Designing a minibinder against an NTP transferase domain

How does a small helical protein grip a surface that is partly greasy and partly polar? This site on an NTP transferase domain-containing protein from an Omnitrophica bacterium poses that problem. Leu140, Tyr147 and Ile158 offer nonpolar surface, but among them lie Gln143, His144 and Thr149, whose polar groups are costly to bury without hydrogen-bond partners. All structures and binding outcomes here come from computer prediction, not from laboratory measurement.

Target sequence: MSKIIGAILCGGEGRTAGCHKAGLVQPNGLTIIENIYNAIDTFCQETVLVGHAQDVPDSLGHLKNVPDNYSHCGPMGALEAILNSDLGDLYMIAPCQEYAADPRIYDLLLMHEKEAPLVVRQAGQTFPLLGLFPANLRTLATQHIAYDTLELNSFLQISGAGRLDLPLPATGGEPVPERSRNLNV

Starting binder: GDEEKWEFLLSLKKKIEDGKEEEMREILRSMSKKDLQEIMQVFAEYIKDELDDEAFKILYKAIIEAYQ

Here is the predicted structure of the unmutated complex.
């Protein structure tokens, strides 16, 4: 049986814009990061935060935090850190974004765990930080950074990551991320 | 990944060290995406304390470029 670790990417040095929003309160009265935690945690043996976790509400203050191993590497640095954490066999990864707060995403990813690595696709849009990643990618992630290749898309290509198509959007509309937001360094 | 693919990767590294980088790139361009992915997985498995080797860095980036 695979040990599945949930990992919410909270940023670090060279932050993503999504991580600055972690403490923003949503219509249901919970923060973005609380909604993501509630969506992902029931599918995992443990859920941890990755990066420099600022604006984390007190309700999540007890979660382990996995810091990035390399400064200024953006989201690729967070992915490298969790893959090298030695916490589990599979990593269920979510960016700190509103669209990651749907438990059906993680249920579907878990149903296809034998096909990992997987990232989510919806309406033709790939979500490179929303997926299921096996621990055996840890060396490739470190190599990617060590060789000054911080692009997530090239990492997905080389790792053989598949795309898992979502059949329905999240409640309240389509979760299409803002294309002008750049998740790289 | 197996030992044959690692020996192939070492042969490409030697071409870079011998100043035959374009020969190396031409070989990579002739390979299928599946084959490129397989040699990259062997690369990740077999490389150890040589992450700061310039010829390996050039090779890694060339494989990514050829995959596109």
């Amino acid at each position: 049986m695979s040990k599945i670790i949930g990992a919410i990417l909270c940023g670090g040095e060279g932050r993503t814009a999504g991580c600055h929003k972690a403490g923003l309160v949503q219509p249901n009265g919970l923060t973005i990061i609380e909604n993501i935690y509630n969506a992902i945690d029931t599918f995992c043996q443990e859920t941890v935060l990755v990066g420099h976790a600022q604006d984390v509400p007190d309700s999540l203050g007890h979660l382990k935090n996995v810091p990035d191993n390399y400064s200024h590497c953006g989201p690729m640095g967070a992915l490298e850190a969790i893959l090298n954490s030695d916490l589990g066999d599979l990593y269920m990864i979510a960016p700190c974004q509103e669209y990651a707060a749907d438990p059906r995403i993680y249920d579907l990813l878990l149903m296809h765990e034998k096909e990992a690595p997987l990232v989510v696709r919806q309406a033709g849009q790939t979500f490179p930080l929303l997926g299921l990643f096996p621990a055996n990618l840890r060396t490739l992630a470190t190599q990617h950074i060590a060789y000054d290749t911080l692009e997530l898309n090239s990492f997905l290509q080389i790792s053989g990551a598949g795309r898992l198509d979502l059949p329905l959007p999240a409640t309240g509309g389509e979760p299409v991320p803002e294309r002008s937001r750049n998740l790289n360094v | 990944g197996d030992e044959e693919k690692w020996e192939f990767l070492l042969s490409l590294k030697k071409k870079i060290e011998d100043g035959k980088e374009e020969e190396m790139r031409e070989i990579l361009r002739s390979m299928s995406k599946k084959d490129l992915q397989e040699i990259m997985q062997v690369f990740a498995e077999y490389i150890k304390d040589e992450l700061d080797d310039e010829a390996f860095k050039i090779l890694y980036k060339a494989i990514i470029e050829a995959y596109q």

The binder has 68 residues, and every residue numbered higher belongs to the target. Each mutant is made from and compared with the working design, the best so far, which is initially the starting binder.

What do Ile47Met and Tyr60Leu do together? Ile47, in the binder's third helix, grazes Gln143 and Tyr147. Tyr60, in the fourth, lies against Gln143, His144 and Tyr147 and hydrogen-bonds to His144. The pair is predicted to destabilize the complex greatly, leaving no reliable binding pose. Leucine has neither a ring nor a polar group, which may matter here, though Met47 could share the blame.

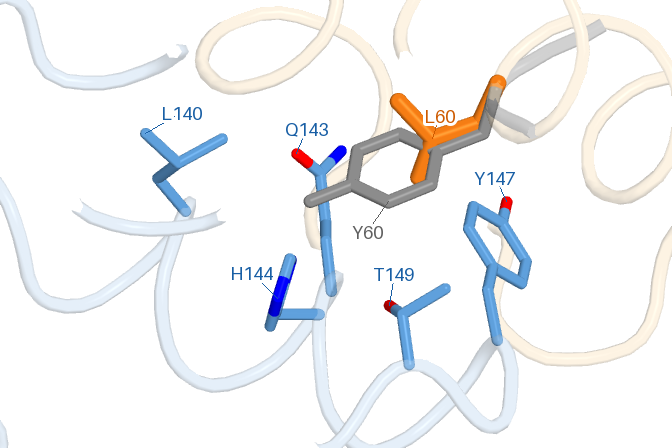
Tyr60Leu is overlaid on the earlier pose near Gln143, His144 and Tyr147, with the old side chain gray, the new one orange and target residues blue. The close-ups each come from a single predicted structure, whose polar contacts are dashed; the text counts only contacts that most of the models share.

What about Ile64Ala? Ile64, on the fourth helix, rests on Thr149 and Ile158. A large predicted destabilization follows, and again the binder's placement is uncertain. Alanine is probably too short to cover this nonpolar patch.

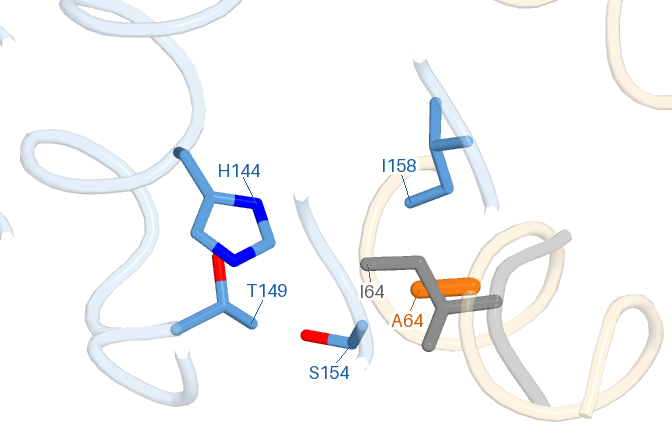
Ile64Ala is shown with His144, Thr149, Ser154 and Ile158.

How does the loop between these helices respond to Leu51Arg and Asp53Ser? Leu51 brushes Thr142, Gln143, Ala146 and Tyr147, while Asp53 has no lasting target contact. Predicted stability is essentially unchanged, and neither mutation is kept. Arg51 lies against Ala146 and Tyr147 and its backbone hydrogen-bonds to Tyr147, apparently for little gain, while Ser53 stays clear.

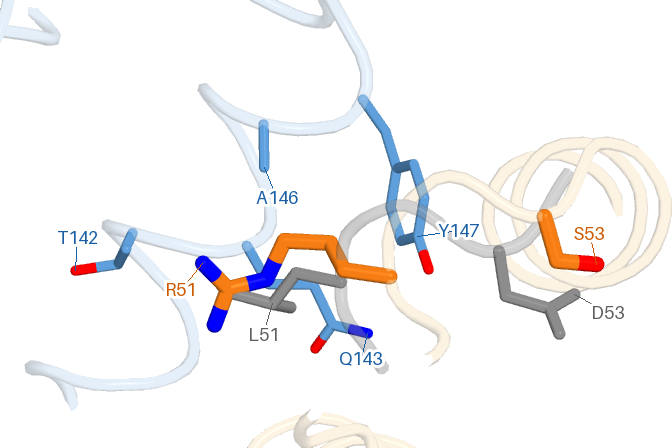
Leu51Arg and Asp53Ser are shown with Thr142, Gln143, Ala146 and Tyr147.

What happens with Met40Asn and Tyr60His? Met40, on the third helix, covers Leu140 and Ile158, and Tyr60 has its hydrogen bond to His144. This mutant is predicted to stabilize the complex and becomes the working design. Asn40 hydrogen-bonds to Gln143 and still touches Ile158. His60 keeps tyrosine's neighbors, adds Thr149 and hydrogen-bonds there instead, while the binder's Lys57 loses a salt bridge to Asp148. Smaller side chains may seat the helices better, but the two contributions cannot be separated.

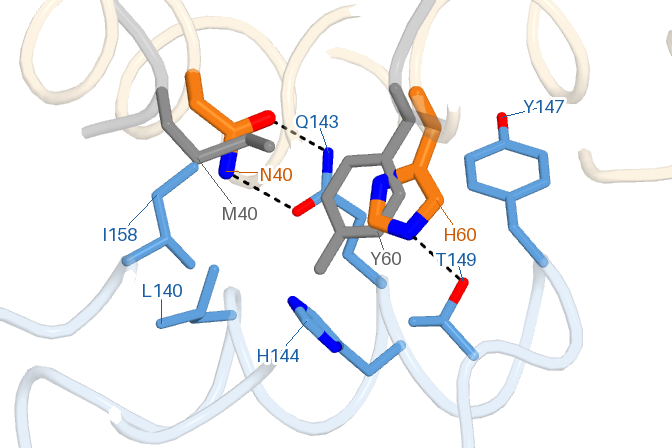
Tyr60His and Met40Asn are shown with Leu140, Gln143, His144, Tyr147, Thr149 and Ile158.

Where do Asn40His and Ile63Phe lead? Asn40 contacts Gln143 and Ile158, and Ile63, on the fourth helix, only skims Ile158. The prediction is a less stable complex. His40 retains the Gln143 hydrogen bond and reaches Leu140, while Phe63 remains marginal. No contact loss at these positions explains the result, though added bulk might.

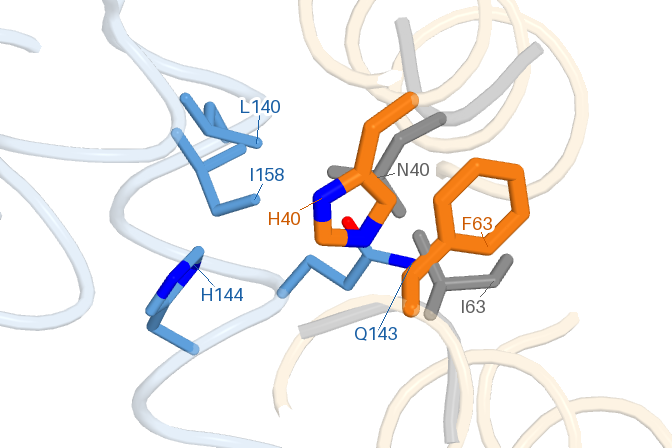
Asn40His and Ile63Phe are shown with Leu140, Gln143, His144 and Ile158.

How do Phe43Gln and His60Phe fare? Phe43, on the third helix, lightly touches Gln143 and Tyr147, while His60 sits among Gln143, His144, Tyr147 and Thr149. Together they are predicted to destabilize the complex. Phe60 has the same neighbors but cannot hydrogen-bond to Thr149, and Gln43 only grazes Gln143. Losing either that bond or the ring at 43 could be responsible.

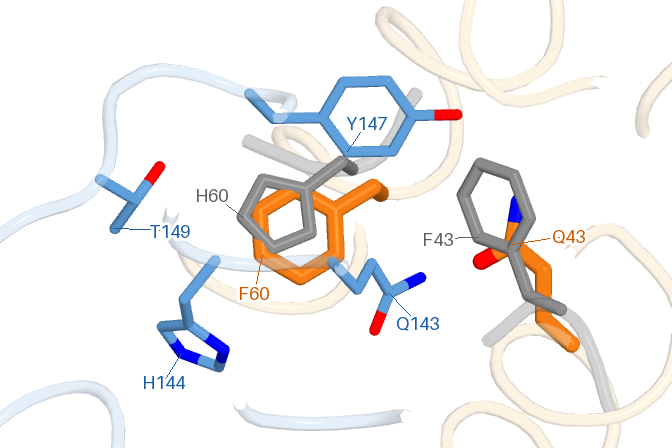
His60Phe and Phe43Gln are shown with Gln143, His144, Tyr147 and Thr149.

And Phe43Thr with Ile64Met? Phe43 is at the fringe of Gln143 and Tyr147, and Ile64 now rests on Ile158. Computed stability falls. Met64 spreads over His144, Ser154 and Ile158, but Thr43 loses Tyr147 and Asn40 loses its hydrogen bond. Both mutants that replace Phe43 do worse, hinting that it supports the helices, although neither tests it alone.

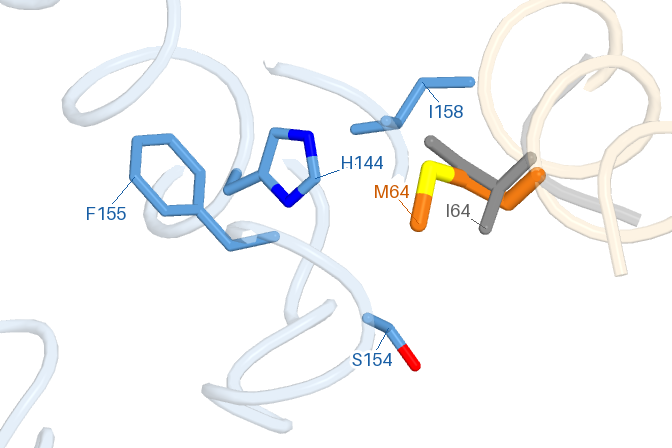
Ile64Met is shown with His144, Ser154, Phe155 and Ile158.

What is the effect of Gly19Glu and Lys61Glu? Gly19 is in a loop with no persistent target contact, and Lys61, on the fourth helix, just reaches Tyr147, Asp148 and Thr149. The mutations are predicted to destabilize the complex severely. Neither glutamate holds a contact. Asp148 may repel Glu61, or replacing a flexible glycine may strain the binder's fold.

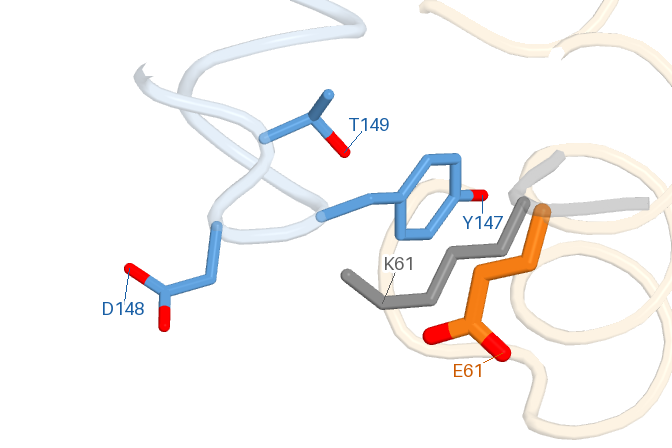
Lys61Glu is shown with Tyr147, Asp148 and Thr149.

What if His60Phe is paired with Tyr67Phe? His60 hydrogen-bonds to Thr149, and Tyr67, near the binder's C-terminus, lies on Gln157 and Ile158. The complex is predicted to be about as stable as before, so the working design stands. Phe60 keeps the packing without the bond, and Phe67 retains only Ile158. Lys61 now hydrogen-bonds to Thr149, perhaps compensating.

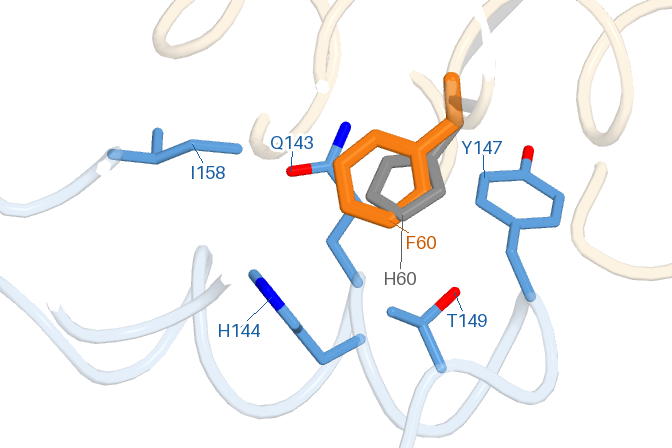
His60Phe is shown with Gln143, His144, Tyr147, Thr149 and Ile158.

What comes of Phe56Met and Tyr67His? Phe56, on the fourth helix, presses against Tyr147, and Tyr67 against Gln157 and Ile158. Destabilization is predicted. His67 keeps both neighbors, but Met56 hardly reaches Tyr147, and Ile47 loses its packing on Gln143 and Tyr147. Poorer coverage of the target's tyrosine ring is a plausible cause.

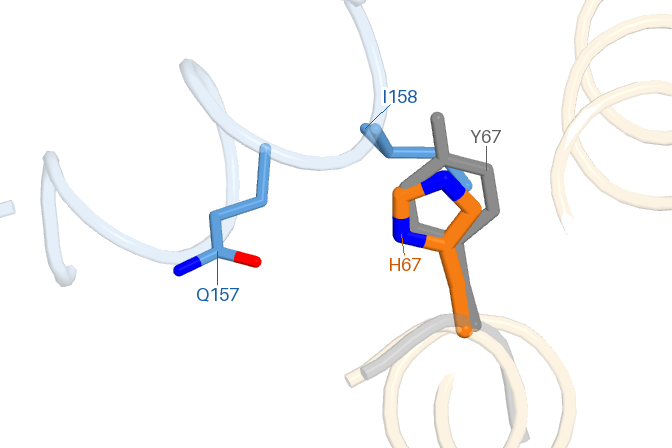
Tyr67His is shown with Gln157 and Ile158.

What does Asp53Asn do alone? In the working design, this loop aspartate makes only glancing contact with Tyr147. The mutation is predicted to stabilize the complex and is carried forward. Asn53 is equally peripheral, but the backbone of the binder's Glu50 gains a hydrogen bond to Tyr147, and Lys61 settles on Thr149. The benefit seems indirect, perhaps through the loop's shape.

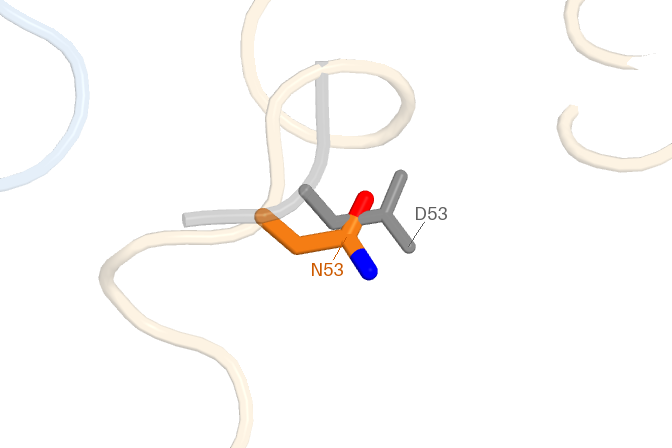
Asp53Asn is shown with no target residue close enough to draw.

How about Asn40Ala with Glu50Met? Asn40 hydrogen-bonds to Gln143 and touches Ile158, and Glu50 has its backbone bond to Tyr147. A large stabilization of the complex is predicted, and both mutations join the working design. Both bonds disappear: Ala40 merely brushes Leu140 and Ile158, and Met50 has no stable contact. The binder's Gln37 moves its hydrogen bond from the backbone of Ile158 to that of Gln157 and nestles against Ile158 and Gly160. That shift also occurs in the His40 mutant, so it cannot be the whole explanation. Less bulk at 40 or less negative charge at 50 may help.

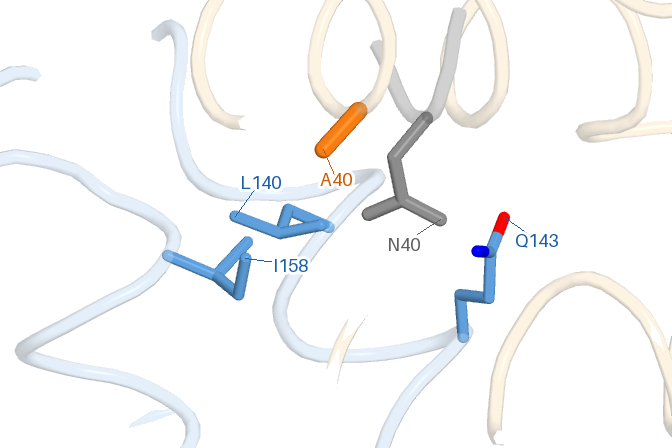
Asn40Ala is shown with Leu140, Gln143 and Ile158.

What follows from Lys57Val and Lys61Arg? These fourth-helix lysines lean on Tyr147 and Thr149, respectively. The mutant is expected to form a less stable complex. Val57 still touches Tyr147, while Arg61 leaves Thr149 and hydrogen-bonds to the Tyr147 backbone. Valine's poor fit in helices, or one less positive charge near Asp148, may be the cost.

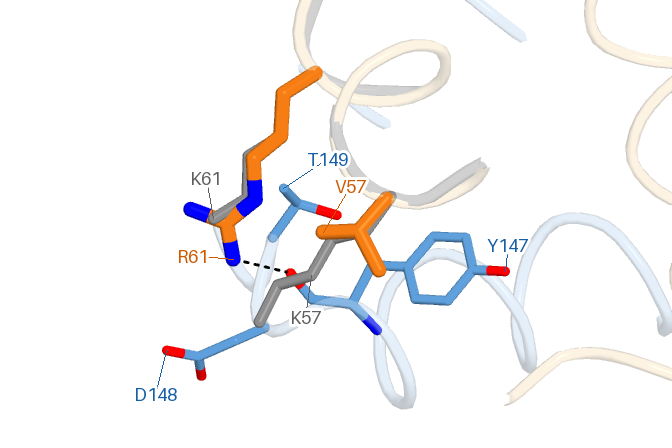
Lys61Arg and Lys57Val are shown with Tyr147, Asp148 and Thr149.

How do His60Phe and Tyr67Phe behave in the present working design? His60 now hydrogen-bonds to both Gln143 and Thr149, and Tyr67 still lies on Gln157 and Ile158. Here the pair is predicted to destabilize the complex sharply. Phe67 keeps its neighbors, and Phe60 extends its packing to Leu140 and Ile158 but forms neither bond. With Asn40 gone, Gln143 may depend on histidine for a partner, which could explain why the same pair was tolerated earlier.

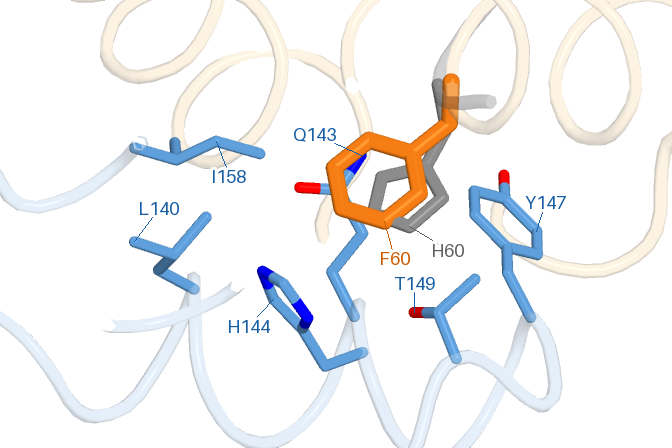
His60Phe is shown with Leu140, Gln143, His144, Tyr147, Thr149 and Ile158.

What does Lys57Arg change? Lys57 lies along Tyr147. Predicted stability holds about level, and the mutation is not adopted. Arg57 preserves that contact and adds a hydrogen bond to the Ala146 backbone. Either long, positive side chain seems to serve.

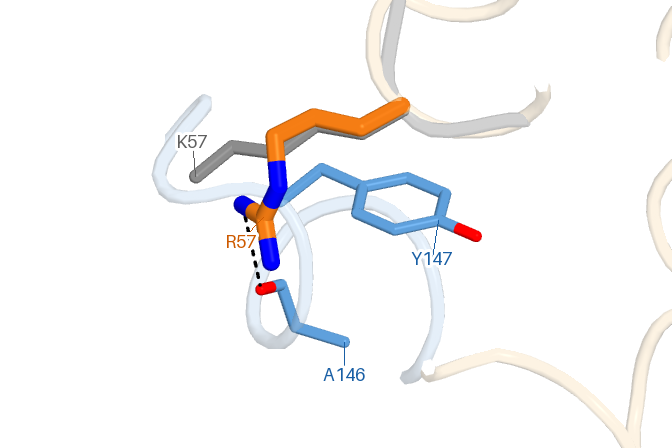
Lys57Arg is shown with Ala146 and Tyr147.

Which design is best overall? It carries Met40Ala, Glu50Met, Asp53Asn and Tyr60His, and is predicted to form a far more stable complex than the starting binder, with a confidently modelled interface.

Final binder: GDEEKWEFLLSLKKKIEDGKEEEMREILRSMSKKDLQEIAQVFAEYIKDMLDNEAFKILHKAIIEAYQ

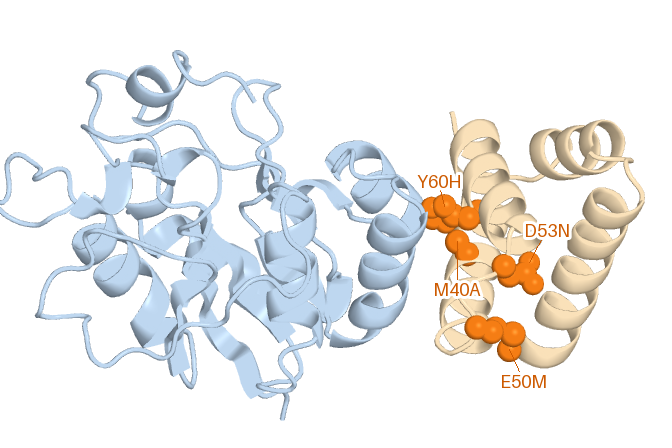
The whole final complex has the target in pale blue, the binder in pale orange and the side chains that differ from the start as orange spheres.

So what does this target want from a binder? The predictions favor a compact polar ring at position 60, where histidine packs among Gln143, His144, Tyr147 and Thr149 and hydrogen-bonds to Gln143 and Thr149. They favor a substantial nonpolar side chain at 64, a small one at 40, and uncharged Met50 and Asn53 in the loop. Ile47, Leu51 and a long, positive residue at 57 surround Tyr147, and Lys61 rests on Thr149. Gln37 and Tyr67 hold the region around Gln157 and Ile158, while the binder's Ala44 meets Thr139 and Leu140.

The clearest thing to avoid is alanine at 64. Paired mutations also argue, less directly, against a purely nonpolar residue at 60, glutamate at 61, valine at 57, and removing the rings at 43 and 56. Extra contacts alone do not reliably improve predicted stability, and a substitution tolerated in one design needs checking again once its neighbors change.